User: The target is a DUF192 domain-containing protein from Pseudomonadota.

Target sequence: MKKRSSVLRSSIASVLCAAAFSAAAQGGGASLPVAELGAGMYRIEAEVAHTADARQTGLMHRVAMPLHRGMVFVFPEEGAHCMWMRNTHLSLSVAFIDARGKILNIERMAPRTEVNHCAAAPARFALEMNAGWFEERGIAAGALLRGIDRLPAPR

Starting minibinder: PLFNPEVMIEELEKLAKELEEEGFDEEKFEKFKEKAVSMVDGLEAMPEEEREEYVERLREALKRVRKVEGAAEWAEEFMKKHGLEE

This is the structural model for those sequences.
Amino acid sequence: MKKRSSVLRSSIASVLCAAAFSAAAQGGGASLPVAELGAGMYRIEAEVAHTADARQTGLMHRVAMPLHRGMVFVFPEEGAHCMWMRNTHLSLSVAFIDARGKILNIERMAPRTEVNHCAAAPARFALEMNAGWFEERGIAAGALLRGIDRLPAPR
Amino acid sequence: PLFNPEVMIEELEKLAKELEEEGFDEEKFEKFKEKAVSMVDGLEAMPEEEREEYVERLREALKRVRKVEGAAEWAEEFMKKHGLEE
């Protein structure tokens, strides 16, 4: 027997497998979503930590991160959230951000330290970039972060 | 990563037990002090209804350290400063 339209079914299955794999990856947590953010003239590609597990893991165990890449944390509620550098080998800067996208404060965080770095006022988000990223680009507290309105809801 | 109060309080409890059982150790005491300050900061950032268990566990860890010669004065002052005495 010739393969019935198995080529067409294989093509459909390949498309469905690719779509299912992409959907499973997003829904199953195989990798984090990536969002485009903006600060001043600079474009950011941020992994989105919008689930409890993703927020707790953060950038732990990462060995390198491209300068335009970062991680945005989406908190369930506004608050004086704290970040730390447990199990984190990168040298990072964190910007805490209110619900309107205003940067509240920026702190440098040394690798493998357990000192808390906390939002200076109620924050809805935190953005982690390589250490010095904000300062080197003239981005300071009071600046507006673009793209936050398109971030997935916290879970 | 987001601060994890359960991880921190477990380490504070361990250090407090070691100091109480083995006696004063400057390295462990300095670690305890650093973590206690960080823990208070993290707890103050939490909603009040979520912090009660951790405040009680921190108070108990501080009471253990208060029994340790060489650490007692600091622990007493720290508890008073942060409203953790009983």

All structures and binding effects here are computed, not measured.

The first step is D41->T in the binder's second helix. What happens?

Advisor: Binder D41 only grazes target C118. The swap is predicted to impair binding. T41 meets target P76 and H81 as the binder shifts. New contacts form elsewhere, but binder L2 loses target M83, and binder F3 loses target W84 and N116, which probably outweighs the gains. The starting design remains the parent, the best so far.

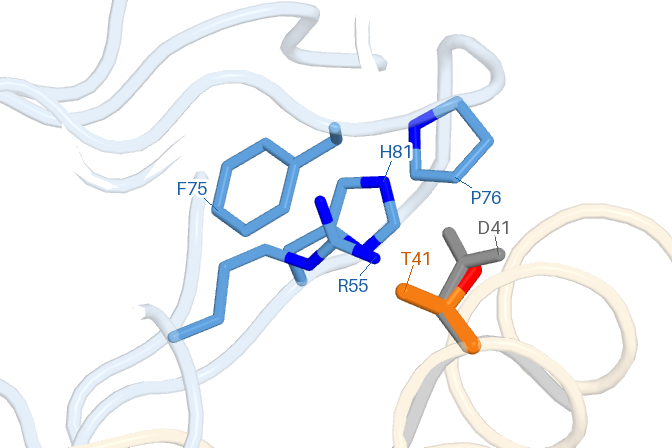
D41->T near target R55, F75, P76 and H81, with the old binder overlaid on the new pose, the old side chain gray, the new one orange and target residues blue. In every panel, a dashed line is a polar contact in that particular model; the description keeps to bonds found in a majority of the models.

User: What about L2->F, in the binder's N-terminal loop?

Advisor: L2 nestles against target R55, F75 and M83, and its backbone hydrogen-bonds to R55 and W84. Predicted affinity is far lower with phenylalanine. No reliable bound arrangement emerges, so it is only an inference that the rigid ring is too bulky here. L2 stays.

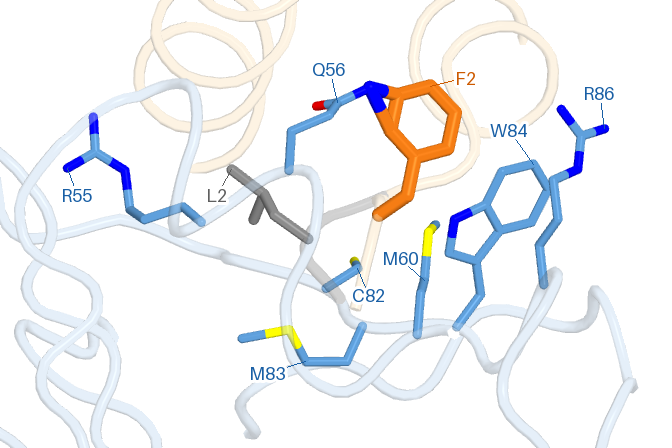
L2->F amid target R55, Q56, M60, M83 and W84.

User: And its neighbour, F3->L?

Advisor: F3 lies against target C82, W84 and N116 and shares a backbone hydrogen bond with C82. Leucine is predicted to be very damaging. The binder cannot be placed with confidence, which suggests that a hydrophobic side chain is not enough without a broad, flat ring. The parent is unchanged.

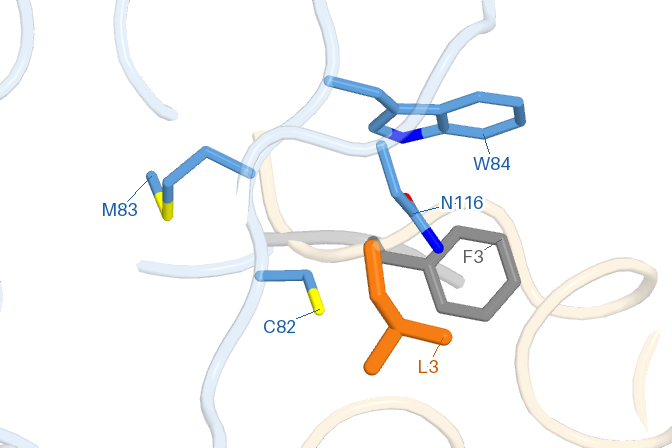
F3->L beside target C82, M83, W84 and N116.

User: How does F3->S fare?

Advisor: This removes the same ring from target C82, W84 and N116, and is predicted to diminish binding sharply. Again there is no dependable pose. Small, polar serine presumably leaves that surface uncovered, and the swap is dropped.

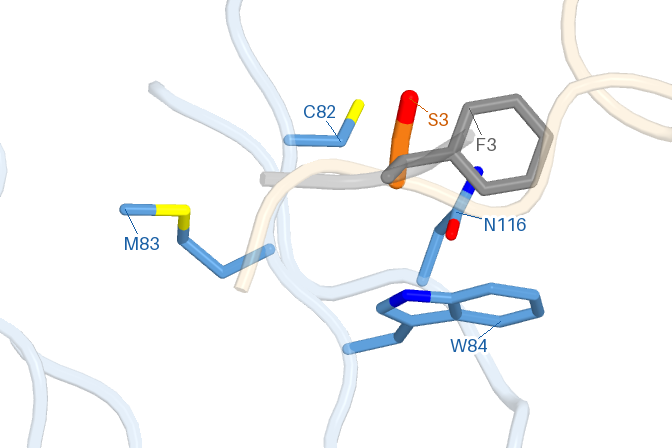
F3->S with target C82, M83, W84 and N116.

User: What does E11->K do in the binder's first helix?

Advisor: E11 forms a salt bridge with target R86 while lying near the like charge of target E114. The reversal is predicted to be tolerated, with about no change in binding. K11 bridges to E114 and sits near R86, apparently trading one attraction and repulsion for another. The parent keeps E11.

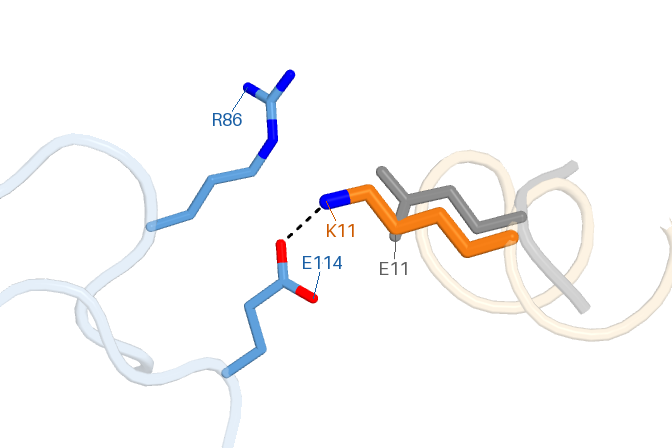
E11->K alongside target R86 and E114.

User: What about F3->W?

Advisor: The phenylalanine ring rests on target C82, W84 and N116, and replacing it with tryptophan is predicted to improve binding. W3 keeps those partners and the backbone bond to C82, so the larger ring probably covers the same patch more fully. This design becomes the parent.

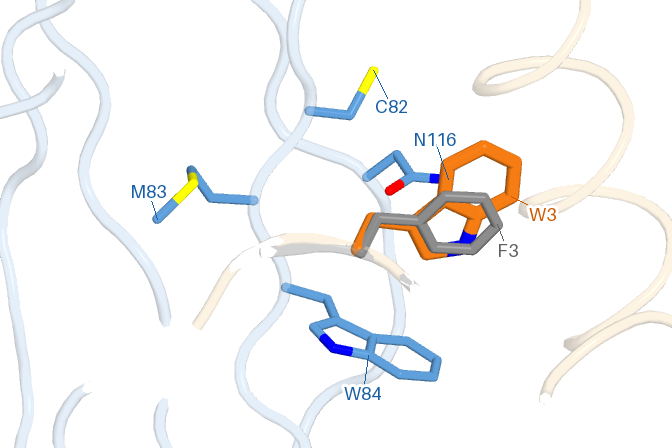
F3->W next to target C82, M83, W84 and N116.

User: What does D41->T do on this parent?

Advisor: Here D41 has no consistent contact with the target. The swap is predicted to be harmful. T41 again reaches target P76 and H81 in a shifted pose. Binder N4 and E34 gain contacts, but binder L2 loses its packing against target R55 and M83, and binder W3 its backbone bond to target C82. Loosening the loop is the likely cost, and D41 stays.

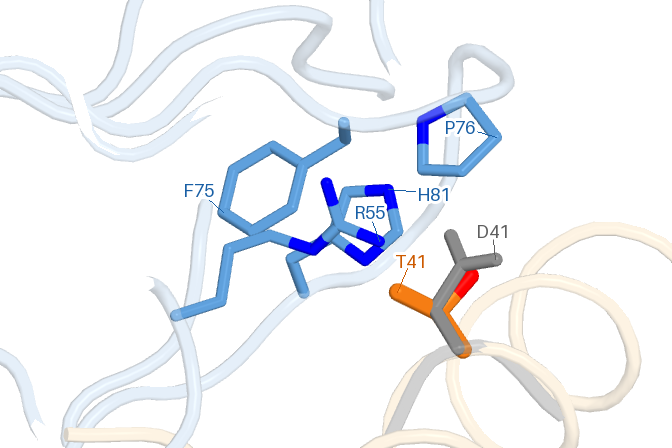
D41->T near target R55, F75, P76 and H81, with the old binder superimposed on the new pose.

User: And E44->K, further along the binder's second helix?

Advisor: E44 makes no lasting contact with the target. Lysine is predicted to boost binding. K44 has no regular partner either, so the contacts do not explain the result, though a longer-range electrostatic effect is possible. K44 joins W3 in the parent.

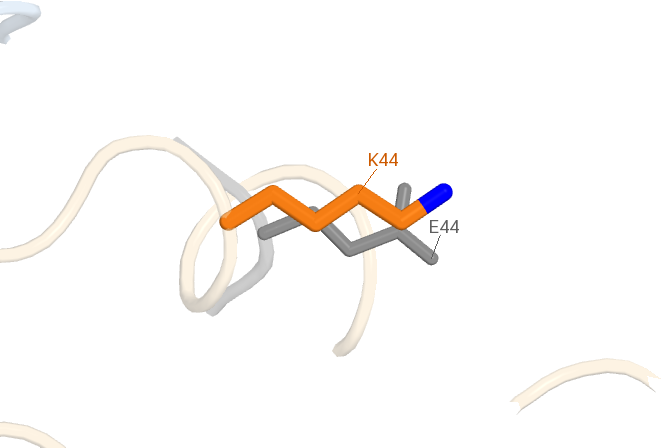
E44->K, with no target residue near enough to be shown.

User: How about E11->W?

Advisor: E11 still pairs with target R86, close to target E114. Tryptophan is predicted to impair binding severely. W11 finds no stable partner, and binder A45 loses target C118, although binder W3, N4 and V7 pick up contacts. Since glutamate and lysine fare alike, this position seems to need a side chain that can pair with one of the target's neighbouring charges. E11 is retained.

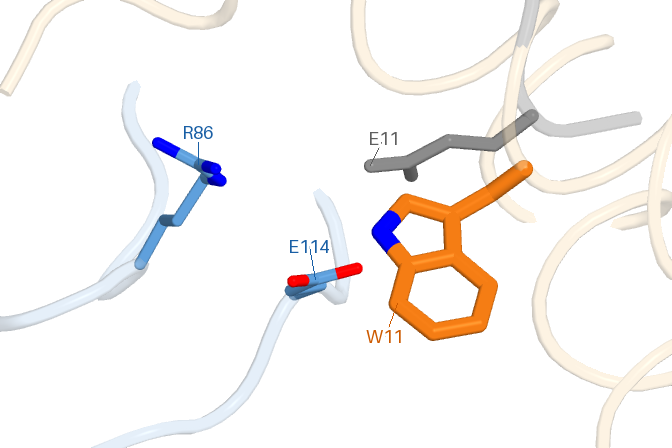
E11->W with target R86 and E114.

User: What happens with W3->N?

Advisor: W3 covers target C82, W84 and N116. With asparagine, predicted affinity is much lower. No trustworthy pose is found, and a short polar amide probably cannot replace the aromatic surface. The parent keeps W3.

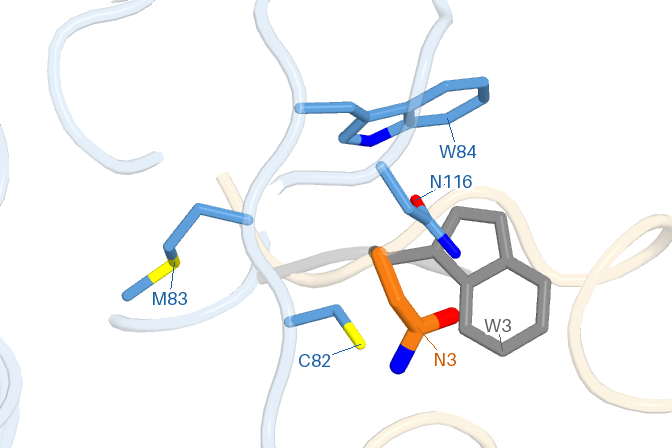
W3->N beside target C82, M83, W84 and N116.

User: And P1->I, at the binder's very tip?

Advisor: P1 touches target T57, M60 and W84, with a backbone hydrogen bond to W84. The swap is predicted to be highly damaging. I1 preserves those contacts and adds target Q56 and G58, but binder N4 loses its hydrogen bond and packing with Q56. Isoleucine may displace N4, and proline's rigidity may help shape the loop. P1 stays.

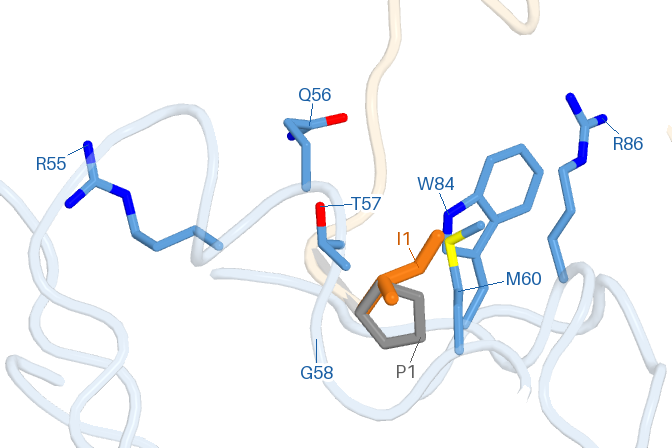
P1->I among target Q56, T57, G58, M60 and W84.

User: What does W3->S give?

Advisor: It takes the indole away from target C82, W84 and N116, and is predicted to diminish binding greatly. The binder has no reliable placement, as with leucine, asparagine and the earlier serine. Together they point to a need for an aromatic ring, and W3 remains.

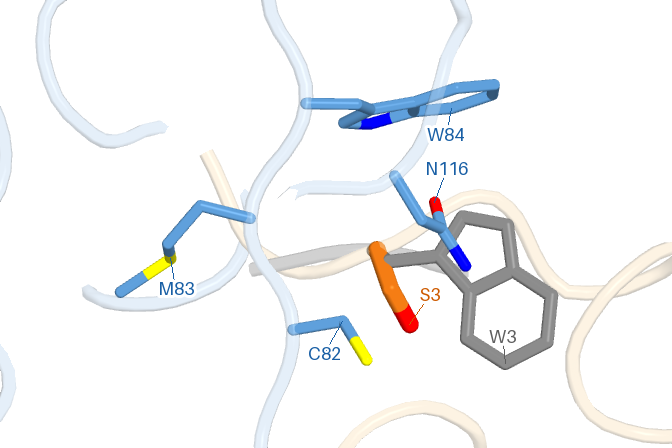
W3->S near target C82, M83, W84 and N116.

User: How does L2->P compare with the parent?

Advisor: L2 sits against target R55, F75 and M83, with backbone bonds to R55 and W84. Predicted affinity is lower with proline, though the drop is smaller than for phenylalanine. P2 keeps the packing and adds target F73, but it has no amide hydrogen to donate, and the backbone bond to R55 disappears. Binder N4 also loses target Q56. Those losses probably account for the decline, and L2 is kept.

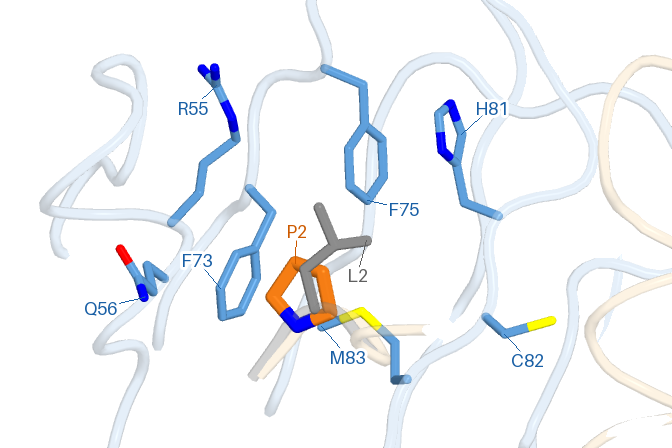
L2->P amid target R55, F73, F75 and M83.

User: What about D41->T on the parent carrying W3 and K44?

Advisor: D41 just brushes target C118. This time the swap is predicted to be advantageous. T41 rests against target N116, without the earlier shift towards P76 and H81, so it seems to add packing while sparing the loop. Only K44 distinguishes this step from the previous D41->T, which suggests that the effect depends on it, although the contacts do not show how. T41 enters the parent.

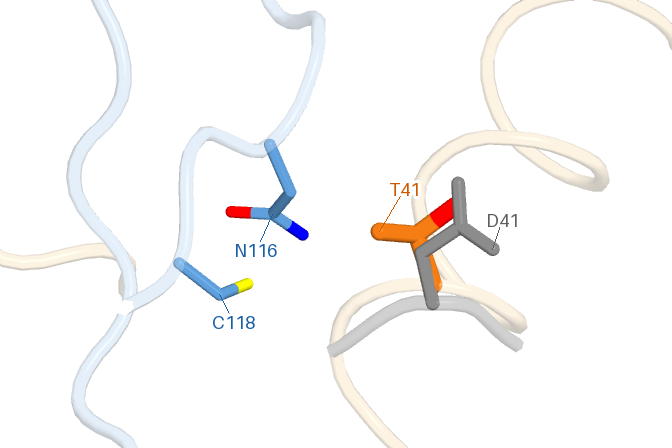
D41->T beside target N116 and C118.

User: And L12->I, in the binder's first helix?

Advisor: L12 does not consistently touch the target. Isoleucine is predicted to be harmless, leaving binding about the same. I12 has no regular target partner either, as might be expected of a conservative swap outside the interface. It is not carried forward.

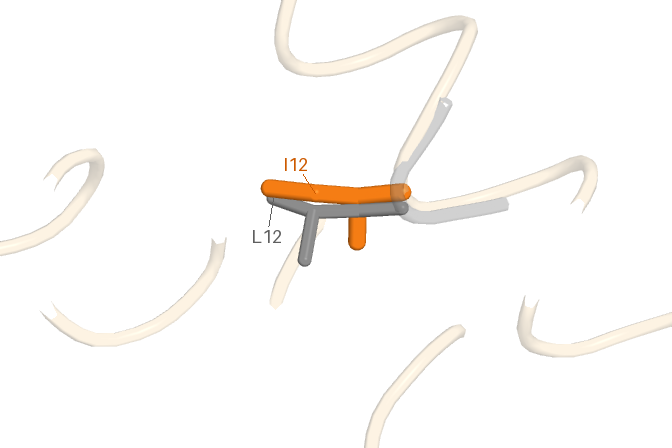
L12->I, with no target residue close enough to appear.

User: Which design is best overall?

Advisor: The one combining F3->W, E44->K and D41->T. Its predicted affinity is far higher than the starting design's, and its interface is modelled with confidence.

Final sequence: PLWNPEVMIEELEKLAKELEEEGFDEEKFEKFKEKAVSMVTGLKAMPEEEREEYVERLREALKRVRKVEGAAEWAEEFMKKHGLEE

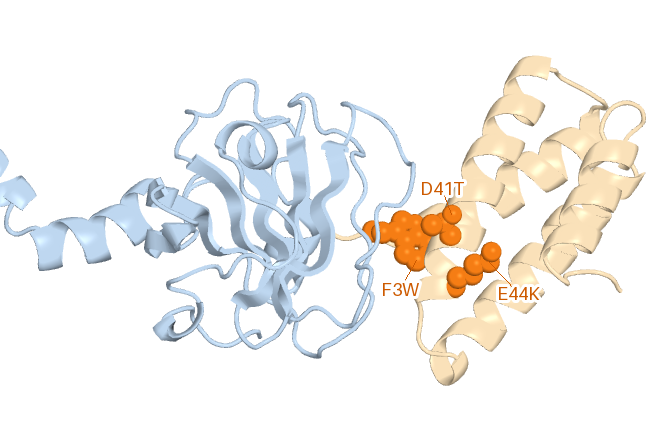
The whole final complex, with the target pale blue, the binder pale orange and the side chains that differ from the start as orange spheres.

User: What does this target want from a binder?

Advisor: The predictions favor an N-terminal loop whose backbone hydrogen-bonds to target R55, C82 and W84. They prefer proline at binder position 1, against target T57, M60 and W84, and leucine at 2, against R55, F75 and M83. Position 3 calls for an aromatic ring over target C82, W84 and N116, with tryptophan the best of those tried. Binder N4 adds a hydrogen bond to target Q56.

The helices appear to support this loop. Binder V7 and M8 touch target W84, binder K35 pairs with target E114, binder S38 hydrogen-bonds to target E114 and N116, and binder A45 meets target A80 and C118, though no swap tests these positions. Either glutamate or lysine suits binder position 11. Lysine is favored over glutamate at 44, and threonine at 41 only with K44 present.

The predictions argue against non-aromatic residues at binder position 3, phenylalanine or proline at 2, isoleucine at 1 and tryptophan at 11. They also disfavor new contacts that come at the expense of the loop's packing and hydrogen bonds.